Engineer: The target is rubrerythrin, with this sequence: MSVQPNSTFNANEVFEMAINIEKQGEQFYLKAADLFEEPAVQKLLRGLAHMEVDHQRTFRAMRDDLLKDESYAQGFDPDGLTASYLHAMTSGVVFDTETEPASRLSSEEGLKDVLKMGIEAEKNSIVFYTGIKGIVPDSLGKDKVDRIIEEEMKHVVLLSDAIASIAGD

The starting binder is: SKREKEIELEKILDDFLDKIEEFGEENGLSKDEIIIYRIGYYLDFPEELPLAGDSITVDEMEEKLEEWYEDFKEEILSR

In silico complex, binder last:
């Protein structure tokens, strides 16, 4: 088992992974919005993309705050075990992090298919952020991670409602 | 207070979403289209929650929602 050369990377790498997950989600929804001409559908998908941008901003702020705390950054992961765990979570074995979600879109998907792909991405985010919550100290943003998890859960509910609406053909 | 601001923000968002529904119904949108529009606007709303450093004021939110409502009306009437 290898440990990264900079063990303080654990906090930075964790939040960089979260930021990249949200960025991929943003790109997925924006590309998906271009597949449809219906204004209501475009508004739904672009709204989802804007939420991903807000999450990126939140994770960046948390990362920046963590870096200002010298004592915490230096001792955050002294054994490298947290980094190894999170690396496993993002390695592509637990989650497919190497295939960008937007690359799976084609002009042949219907809106329901796109929304189901979005639900799968939101579920994966919830699992990853739950892992992050377990290692983030209360003073450095655990409650903000909780907040983002709750927002992702709301996305799942809203996407499910949207799918049910469309299914009425 | 922060609690009072949160309640007011929720109320003006709810009022906006009701206006979307009412205008849509009056102008021939299907129930499904209205639901999808309401969800889209809800999700597009920049919720700067207290934990994330809340910076939006009630006045700023009202101005943004008024712009969105006018844009929505133009969109629907142009169809």
């Amino acid at each position: 088992m290898s440990v990264q050369p900079n063990s303080t990377f654990n906090a930075n790498e964790v939040f960089e992974m979260a930021i990249n997950i949200e960025k991929q989600g943003e790109q997925f929804y924006l590309k998906a919005a271009d597949l449809f001409e219906e204004p209501a559908v475009q508004k739904l998908l672009r709204g989802l993309a804007h939420m991903e941008v807000d999450h990126q901003r939140t994770f960046r702020a948390m990362r920046d705050d963590l870096l200002k705390d010298e004592s915490y950054a230096q001792g955050f992961d002294p054994d490298g075990l947290t980094a190894s765990y999170l690396h496993a979570m993002t390695s592509g074995v637990v989650f497919d992090t190497e295939t960008e979600p937007a690359s799976r879109l084609s002009s042949e998907e219907g809106l329901k298919d796109v929304l189901k792909m979005g639900i799968e991405a939101e579920k994966n985010s919830i699992v990853f952020y739950t892992g992050i919550k377990g290692i983030v100290p209360d003073s450095l943003g655990k409650d903000k991670v909780d907040r983002i998890i709750e927002e992702e859960m709301k996305h799942v509910v809203l996407l499910s409602d949207a799918i049910a609406s469309i299914a009425g053909d | 207070s922060k609690r009072e601001k949160e309640i007011e923000l929720e109320k003006i968002l709810d009022d906006f979403l009701d206006k979307i529904e009412e205008f849509g119904e009056e102008n021939g949108l299907s129930k499904d289209e209205i639901i999808i529009y309401r969800i889209g606007y809800y999700l597009d709303f920049p919720e700067e929650l207290p934990l994330a450093g809340d910076s939006i004021t009630v006045d700023e939110m009202e101005e943004k929602l008024e712009e969105w409502y006018e844009d929505f009306k133009e969109e629907i009437l142009s169809r």

Analyst: Every structure and binding effect discussed here is a computational prediction, not a measurement.

Engineer: How does Y41D, in the binder's second helix, change binding?

Analyst: It erodes predicted binding, so the starting design remains the reference. An aromatic ring gives way to a short acid, but neither version has a reliable placement on the target, so contacts cannot explain the loss.

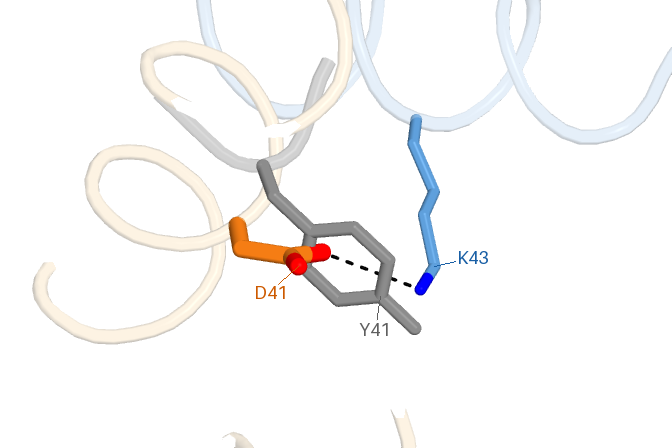
Y41D beside target Lys43, with the old side chain gray, the new one orange and the target's residue blue. Only one of the repeated predictions is pictured each time, with dashes for its possible hydrogen bonds; the text counts only contacts that most of the models share.

Engineer: Does binding get worse or better with Y37D, one turn earlier?

Analyst: Worse, the predictions say, and the reference stands. This also trades a ring for a charge, again with no trustworthy complex to interpret.

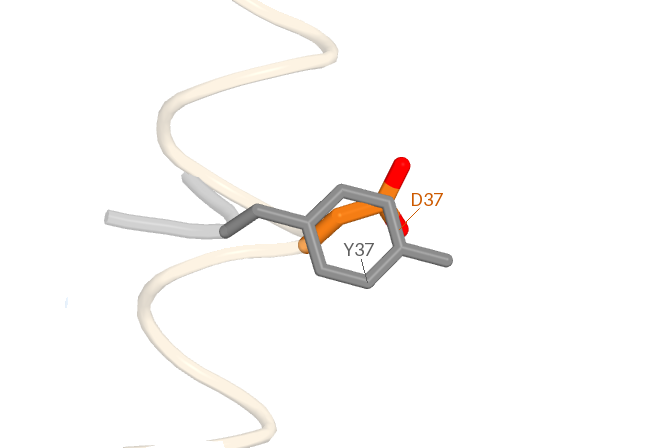
Y37D, with the old binder laid onto the new pose and no target residue close enough to draw.

Engineer: Is L43E, on the same helix, good or bad news?

Analyst: Bad news for predicted binding, so Leu43 stays. The position may prefer a hydrophobic side chain, though both poses are too uncertain to show why.

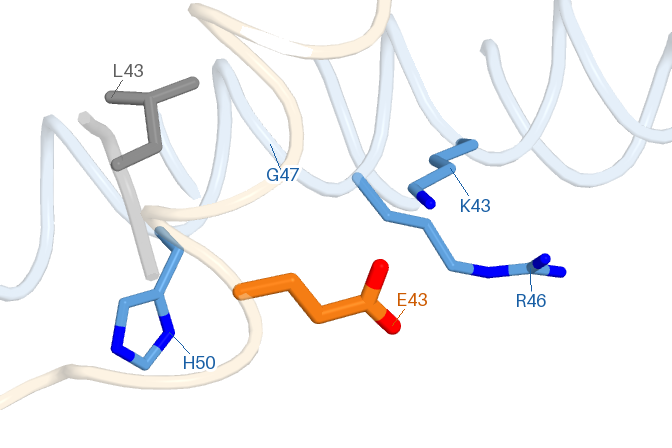
L43E near target Lys43, Arg46, Gly47 and His50, with the old binder overlaid on the new pose.

Engineer: Would D32E with I35L leave binding unaffected?

Analyst: No, predicted binding rises, and this mutant becomes the reference. The second helix now has a definite place on the target. Binder Glu32 rests against target Ser165 and Ile166, while binder Leu35 grazes Asp161, Ala162 and Ser165. Longer reach at position 32 may help, and both new residues favor helices more than the old ones, but neither can take sole credit.

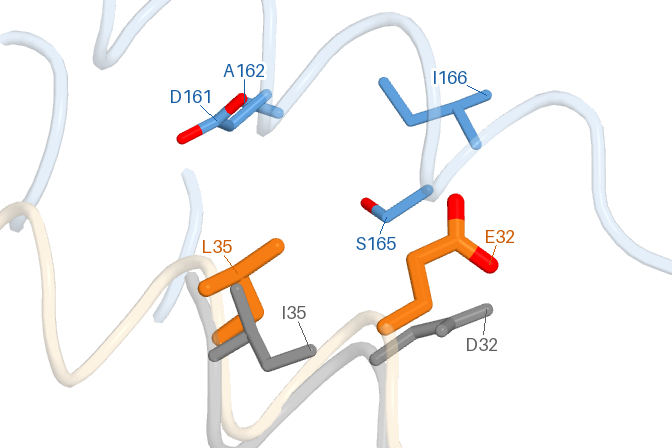
D32E and I35L with target Asp161, Ala162, Ser165 and Ile166.

Engineer: Would E75Q, in the third helix, make the binder worse or better?

Analyst: Neither, as modelled, so it is not kept. Both side chains lie against target Pro39, a contact that apparently needs no charge.

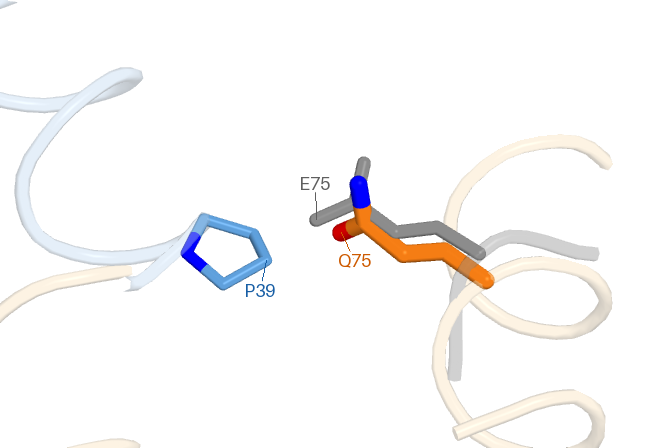
E75Q with target Pro39.

Engineer: Good or bad for binding: L51R, in the second helix?

Analyst: Neither, by prediction, and the reference is unchanged. Binder Leu51 skims target Thr58, Lys144, Arg147 and Ile148. Arginine meets target Asp54 but also approaches the positive Arg57, so attraction and repulsion may cancel.

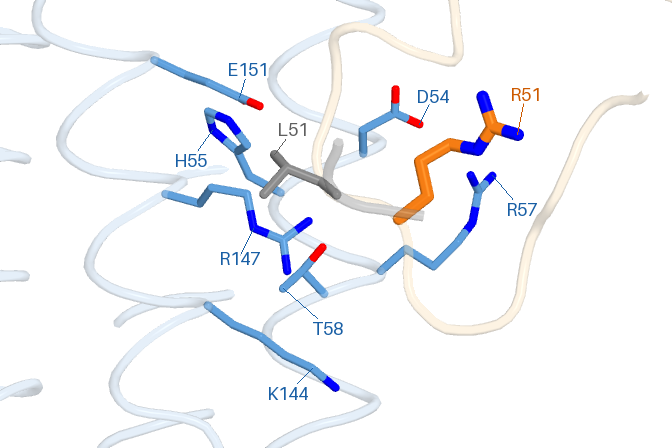
L51R with target residues including Asp54, Arg57, Thr58 and Arg147.

Engineer: What do Y37W and D44Y together do to binding?

Analyst: They erode predicted binding severely and are dropped. In the reference, binder Tyr37 sits against target Pro39 and Ala40, while binder Asp44 forms a salt bridge with target Lys43 and a hydrogen bond to His50. The mutant has no dependable pose. Tyrosine cannot supply that salt bridge, and tryptophan may be too bulky, but their effects are not separated.

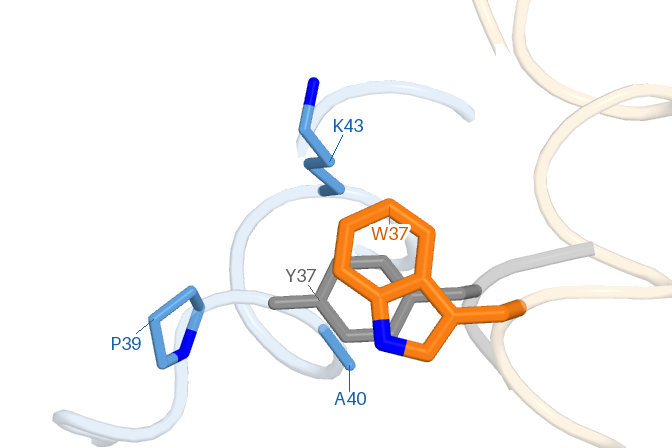
Y37W with target Pro39, Ala40 and Lys43.

Engineer: Is binding worse or better with Y37F plus G40D?

Analyst: Far worse in the prediction, with no settled pose, so neither is kept. Phenylalanine retains the ring that meets target Pro39 and Ala40, losing only a hydroxyl. Binder Gly40 lightly touches target Lys43, Leu44 and Gly47, where aspartate may crowd the helices and bury a charge. Either mutation could contribute.

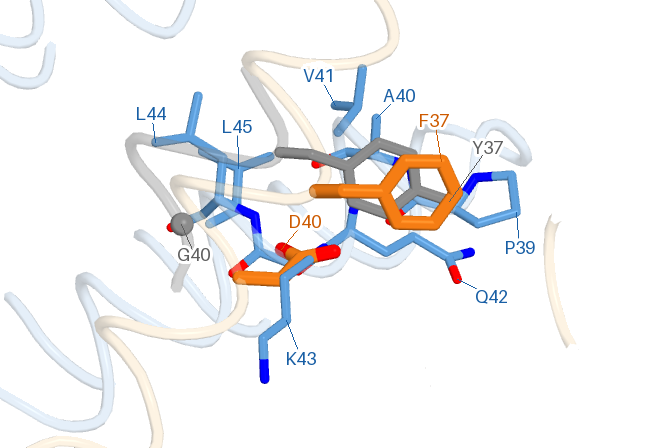
Y37F and G40D, laid onto the reference pose, with target residues Pro39 through Leu45.

Engineer: What is the news on G40E with E75I?

Analyst: Very bad: computed binding falls sharply, and the reference holds. With the placement now uncertain, neither the close approach of binder Gly40 nor the contact of Glu75 with target Pro39 has a clear counterpart. Crowding at position 40 is again plausible, though not isolated.

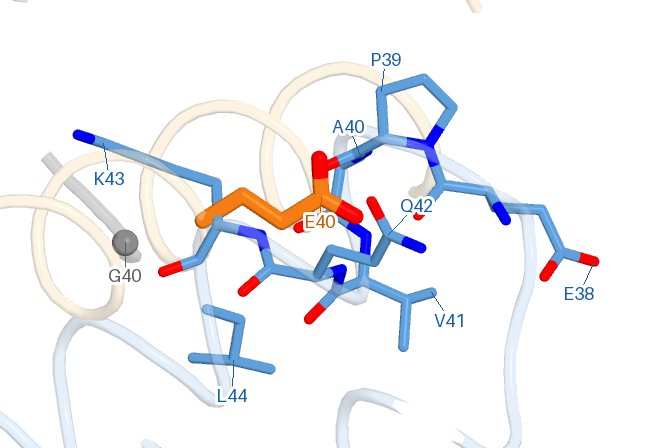
G40E, laid onto the reference pose, with target residues Glu38 through Leu44.

Engineer: Would I39Y with L51 unchanged and E75F added leave binding as it is?

Analyst: No, expected binding drops, so the pair is set aside. Binder Ile39 nestles against target Leu44, Leu158 and Ala162, a hydrophobic patch that may not accommodate tyrosine. The mutant has no reliable pose, and replacing Glu75 beside target Pro39 could also matter.

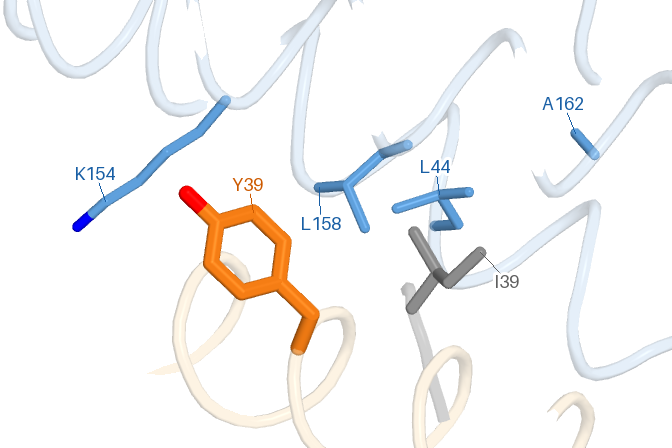
I39Y with target Leu44, Lys154, Leu158 and Ala162.

Engineer: Would I39E with L51Y make a worse binder or a better one?

Analyst: A worse one, as predicted, leaving the reference in place. The binder no longer docks convincingly. A charge would probably suit the hydrophobic surroundings of binder Ile39 poorly, although tyrosine may also disturb the light contacts of Leu51.

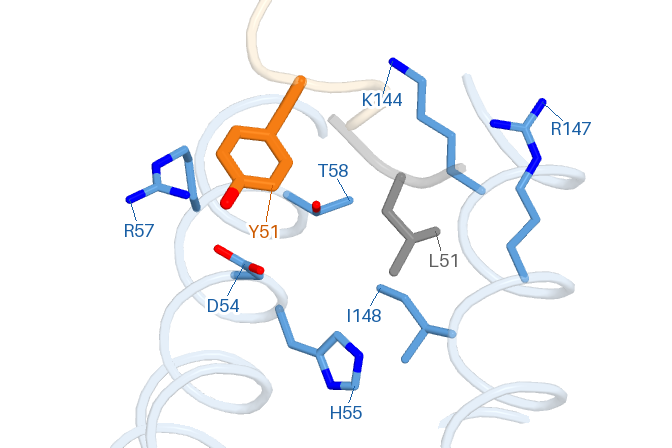
L51Y, laid onto the reference pose, with target residues including Thr58, Lys144, Arg147 and Ile148.

Engineer: Good or bad: I36L with E47L, both in the second helix?

Analyst: Good, with a large predicted gain, and this is the new reference. Binder Ile36 contacts target Ala40 and Leu44; leucine keeps both and adds Val41 and Ala162. Binder Glu33 also gains contact with target Ala40. Leucine's different branching may fill this nonpolar surface better. Position 47 has no steady contact before or after, but removing its charge may still contribute.

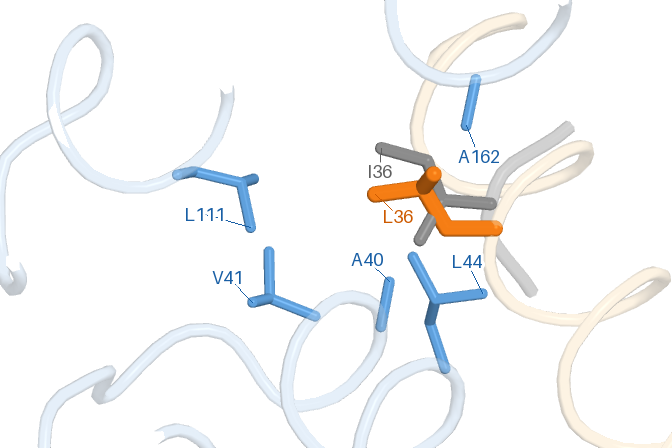
I36L with target Ala40, Val41, Leu44, Leu111 and Ala162.

Engineer: How does G40D with L43F change binding?

Analyst: It greatly weakens modelled binding and is discarded. Binder Leu43 fits against target Gly47, Leu48 and His155, next to the close approach of binder Gly40. Enlarging both residues may overfill that space, but the mutant's pose is too uncertain to confirm it.

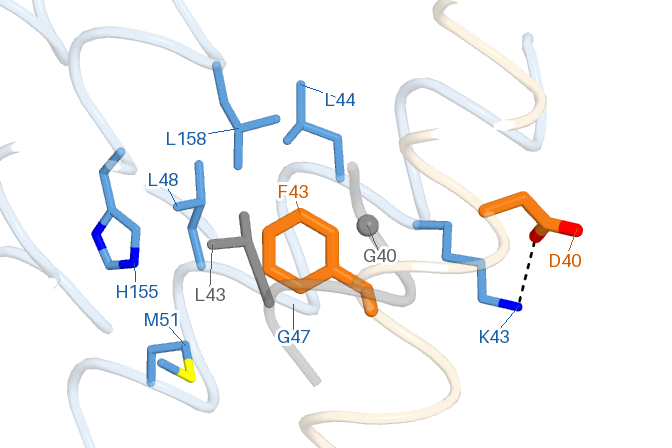
L43F and G40D with target residues including Leu44, Gly47, Leu48 and His155.

Engineer: Does binding get worse or better with E75L?

Analyst: Most likely neither, according to the prediction, so Glu75 stays. Leucine lies more fully against target Pro39, which glutamate only brushes in this reference. That extra contact seems to count for little.

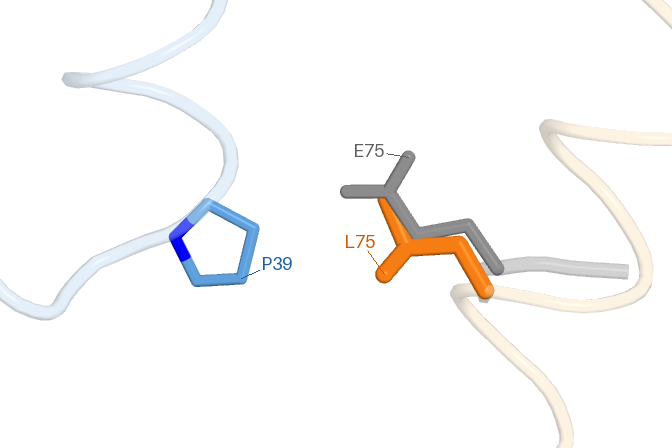
E75L with target Pro39.

Engineer: Is E48Q with L49E good or bad news?

Analyst: Neither for predicted binding, and the reference stands. Binder Glu48 lies against the like-charged target Glu151, whereas glutamine contacts and hydrogen-bonds to target Arg147. Position 49 exchanges contacts with target Asp54 and His55 for a backbone hydrogen bond to Arg147. Binder Leu51 also gains target Lys144 and Ile148, and binder Ala52 gains Arg57. The gains and losses may balance.

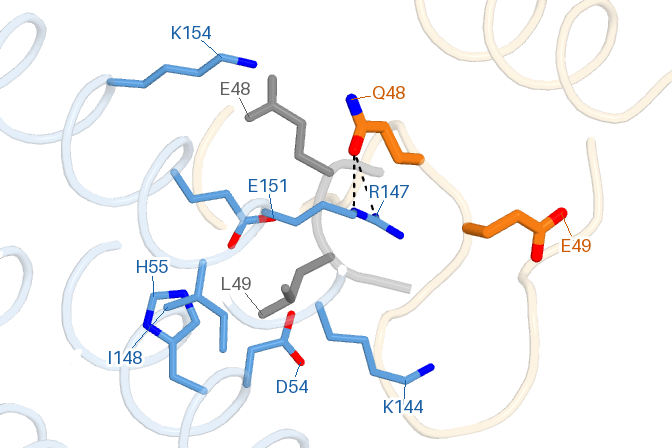
E48Q and L49E with target residues including Asp54, His55, Arg147 and Glu151.

Engineer: Would E32K with L51R leave binding unaffected?

Analyst: Yes, predicted binding is essentially unaffected, and neither is carried forward. Binder position 32 shifts from target Ser165 to Ile166, position 51 loosens against target Thr58, and binder Glu33 approaches the like-charged target Glu38. A negative charge at position 32 appears dispensable.

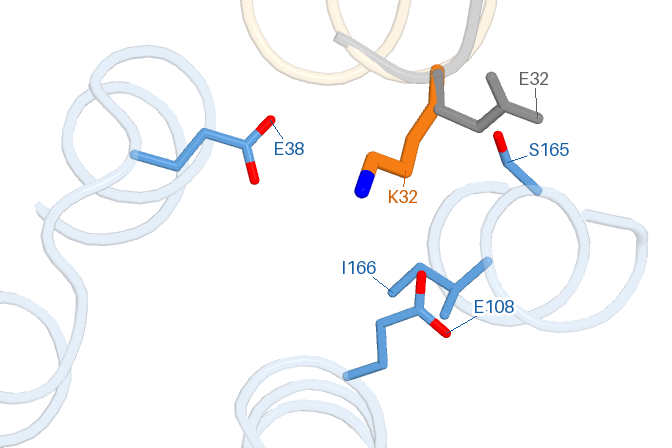
E32K with target Glu38, Glu108, Ser165 and Ile166.

Engineer: Would P50S, late in the second helix, make the binder worse or better?

Analyst: Better, as computed, and it is kept. Binder Pro50 only grazes target Arg147, while serine hydrogen-bonds to target Arg57, including through the backbone. Binder Leu47 now settles against target His50, Val53 and Asp54. Removing proline's rigid ring may let this stretch adjust to the target.

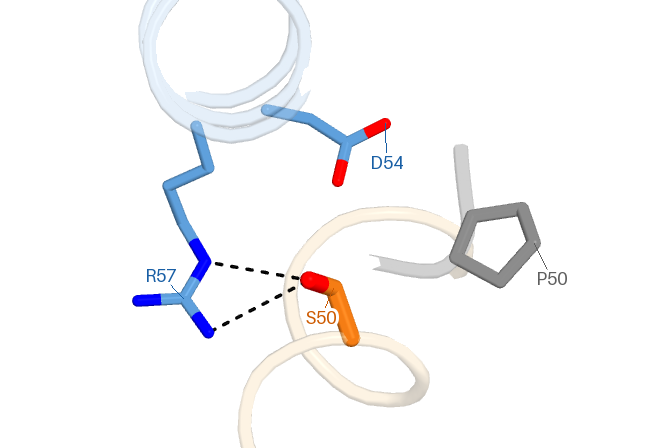
P50S with target Asp54 and Arg57, the old binder laid onto the new pose.

Engineer: Which design is best overall?

Analyst: That last mutant, carrying D32E, I35L, I36L, E47L and P50S. Its predicted binding is far better than the start's, and its interface is modelled with confidence. Its sequence is: SKREKEIELEKILDDFLDKIEEFGEENGLSKEEILLYRIGYYLDFPLELSLAGDSITVDEMEEKLEEWYEDFKEEILSR

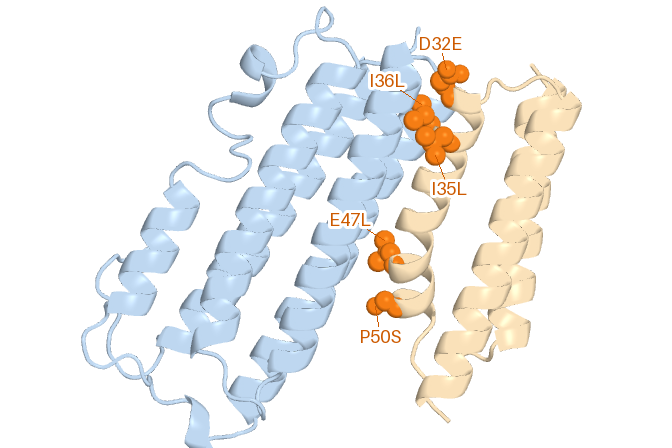
The final complex, with the target pale blue, the binder pale orange and side chains that differ from the start as orange spheres.

Engineer: What does this target want from a binder?

Analyst: The predictions favor a helix with an aliphatic face: binder Leu36 against target Ala40, Val41 and Leu44, binder Ile39 against Leu44 and Leu158, and binder Leu43 against Gly47, Leu48 and His155. Binder Tyr37 and Tyr41 flank this face at target Lys43, and binder Tyr42 meets Leu158. Polar partners complete it, with binder Asp44 engaging target Lys43 and His50, and binder Ser50 bonding to Arg57, while binder Leu47 adds nonpolar contact between them.

They favor avoiding acids at binder positions 37, 41 and 43, and proline at 50. On the weaker evidence of paired mutations, they also favor keeping Gly40 and Asp44, and avoiding aromatic rings at 39 and 43 or an acid at 39. Binder positions 32, 51 and 75 accept some changes of charge with little predicted effect.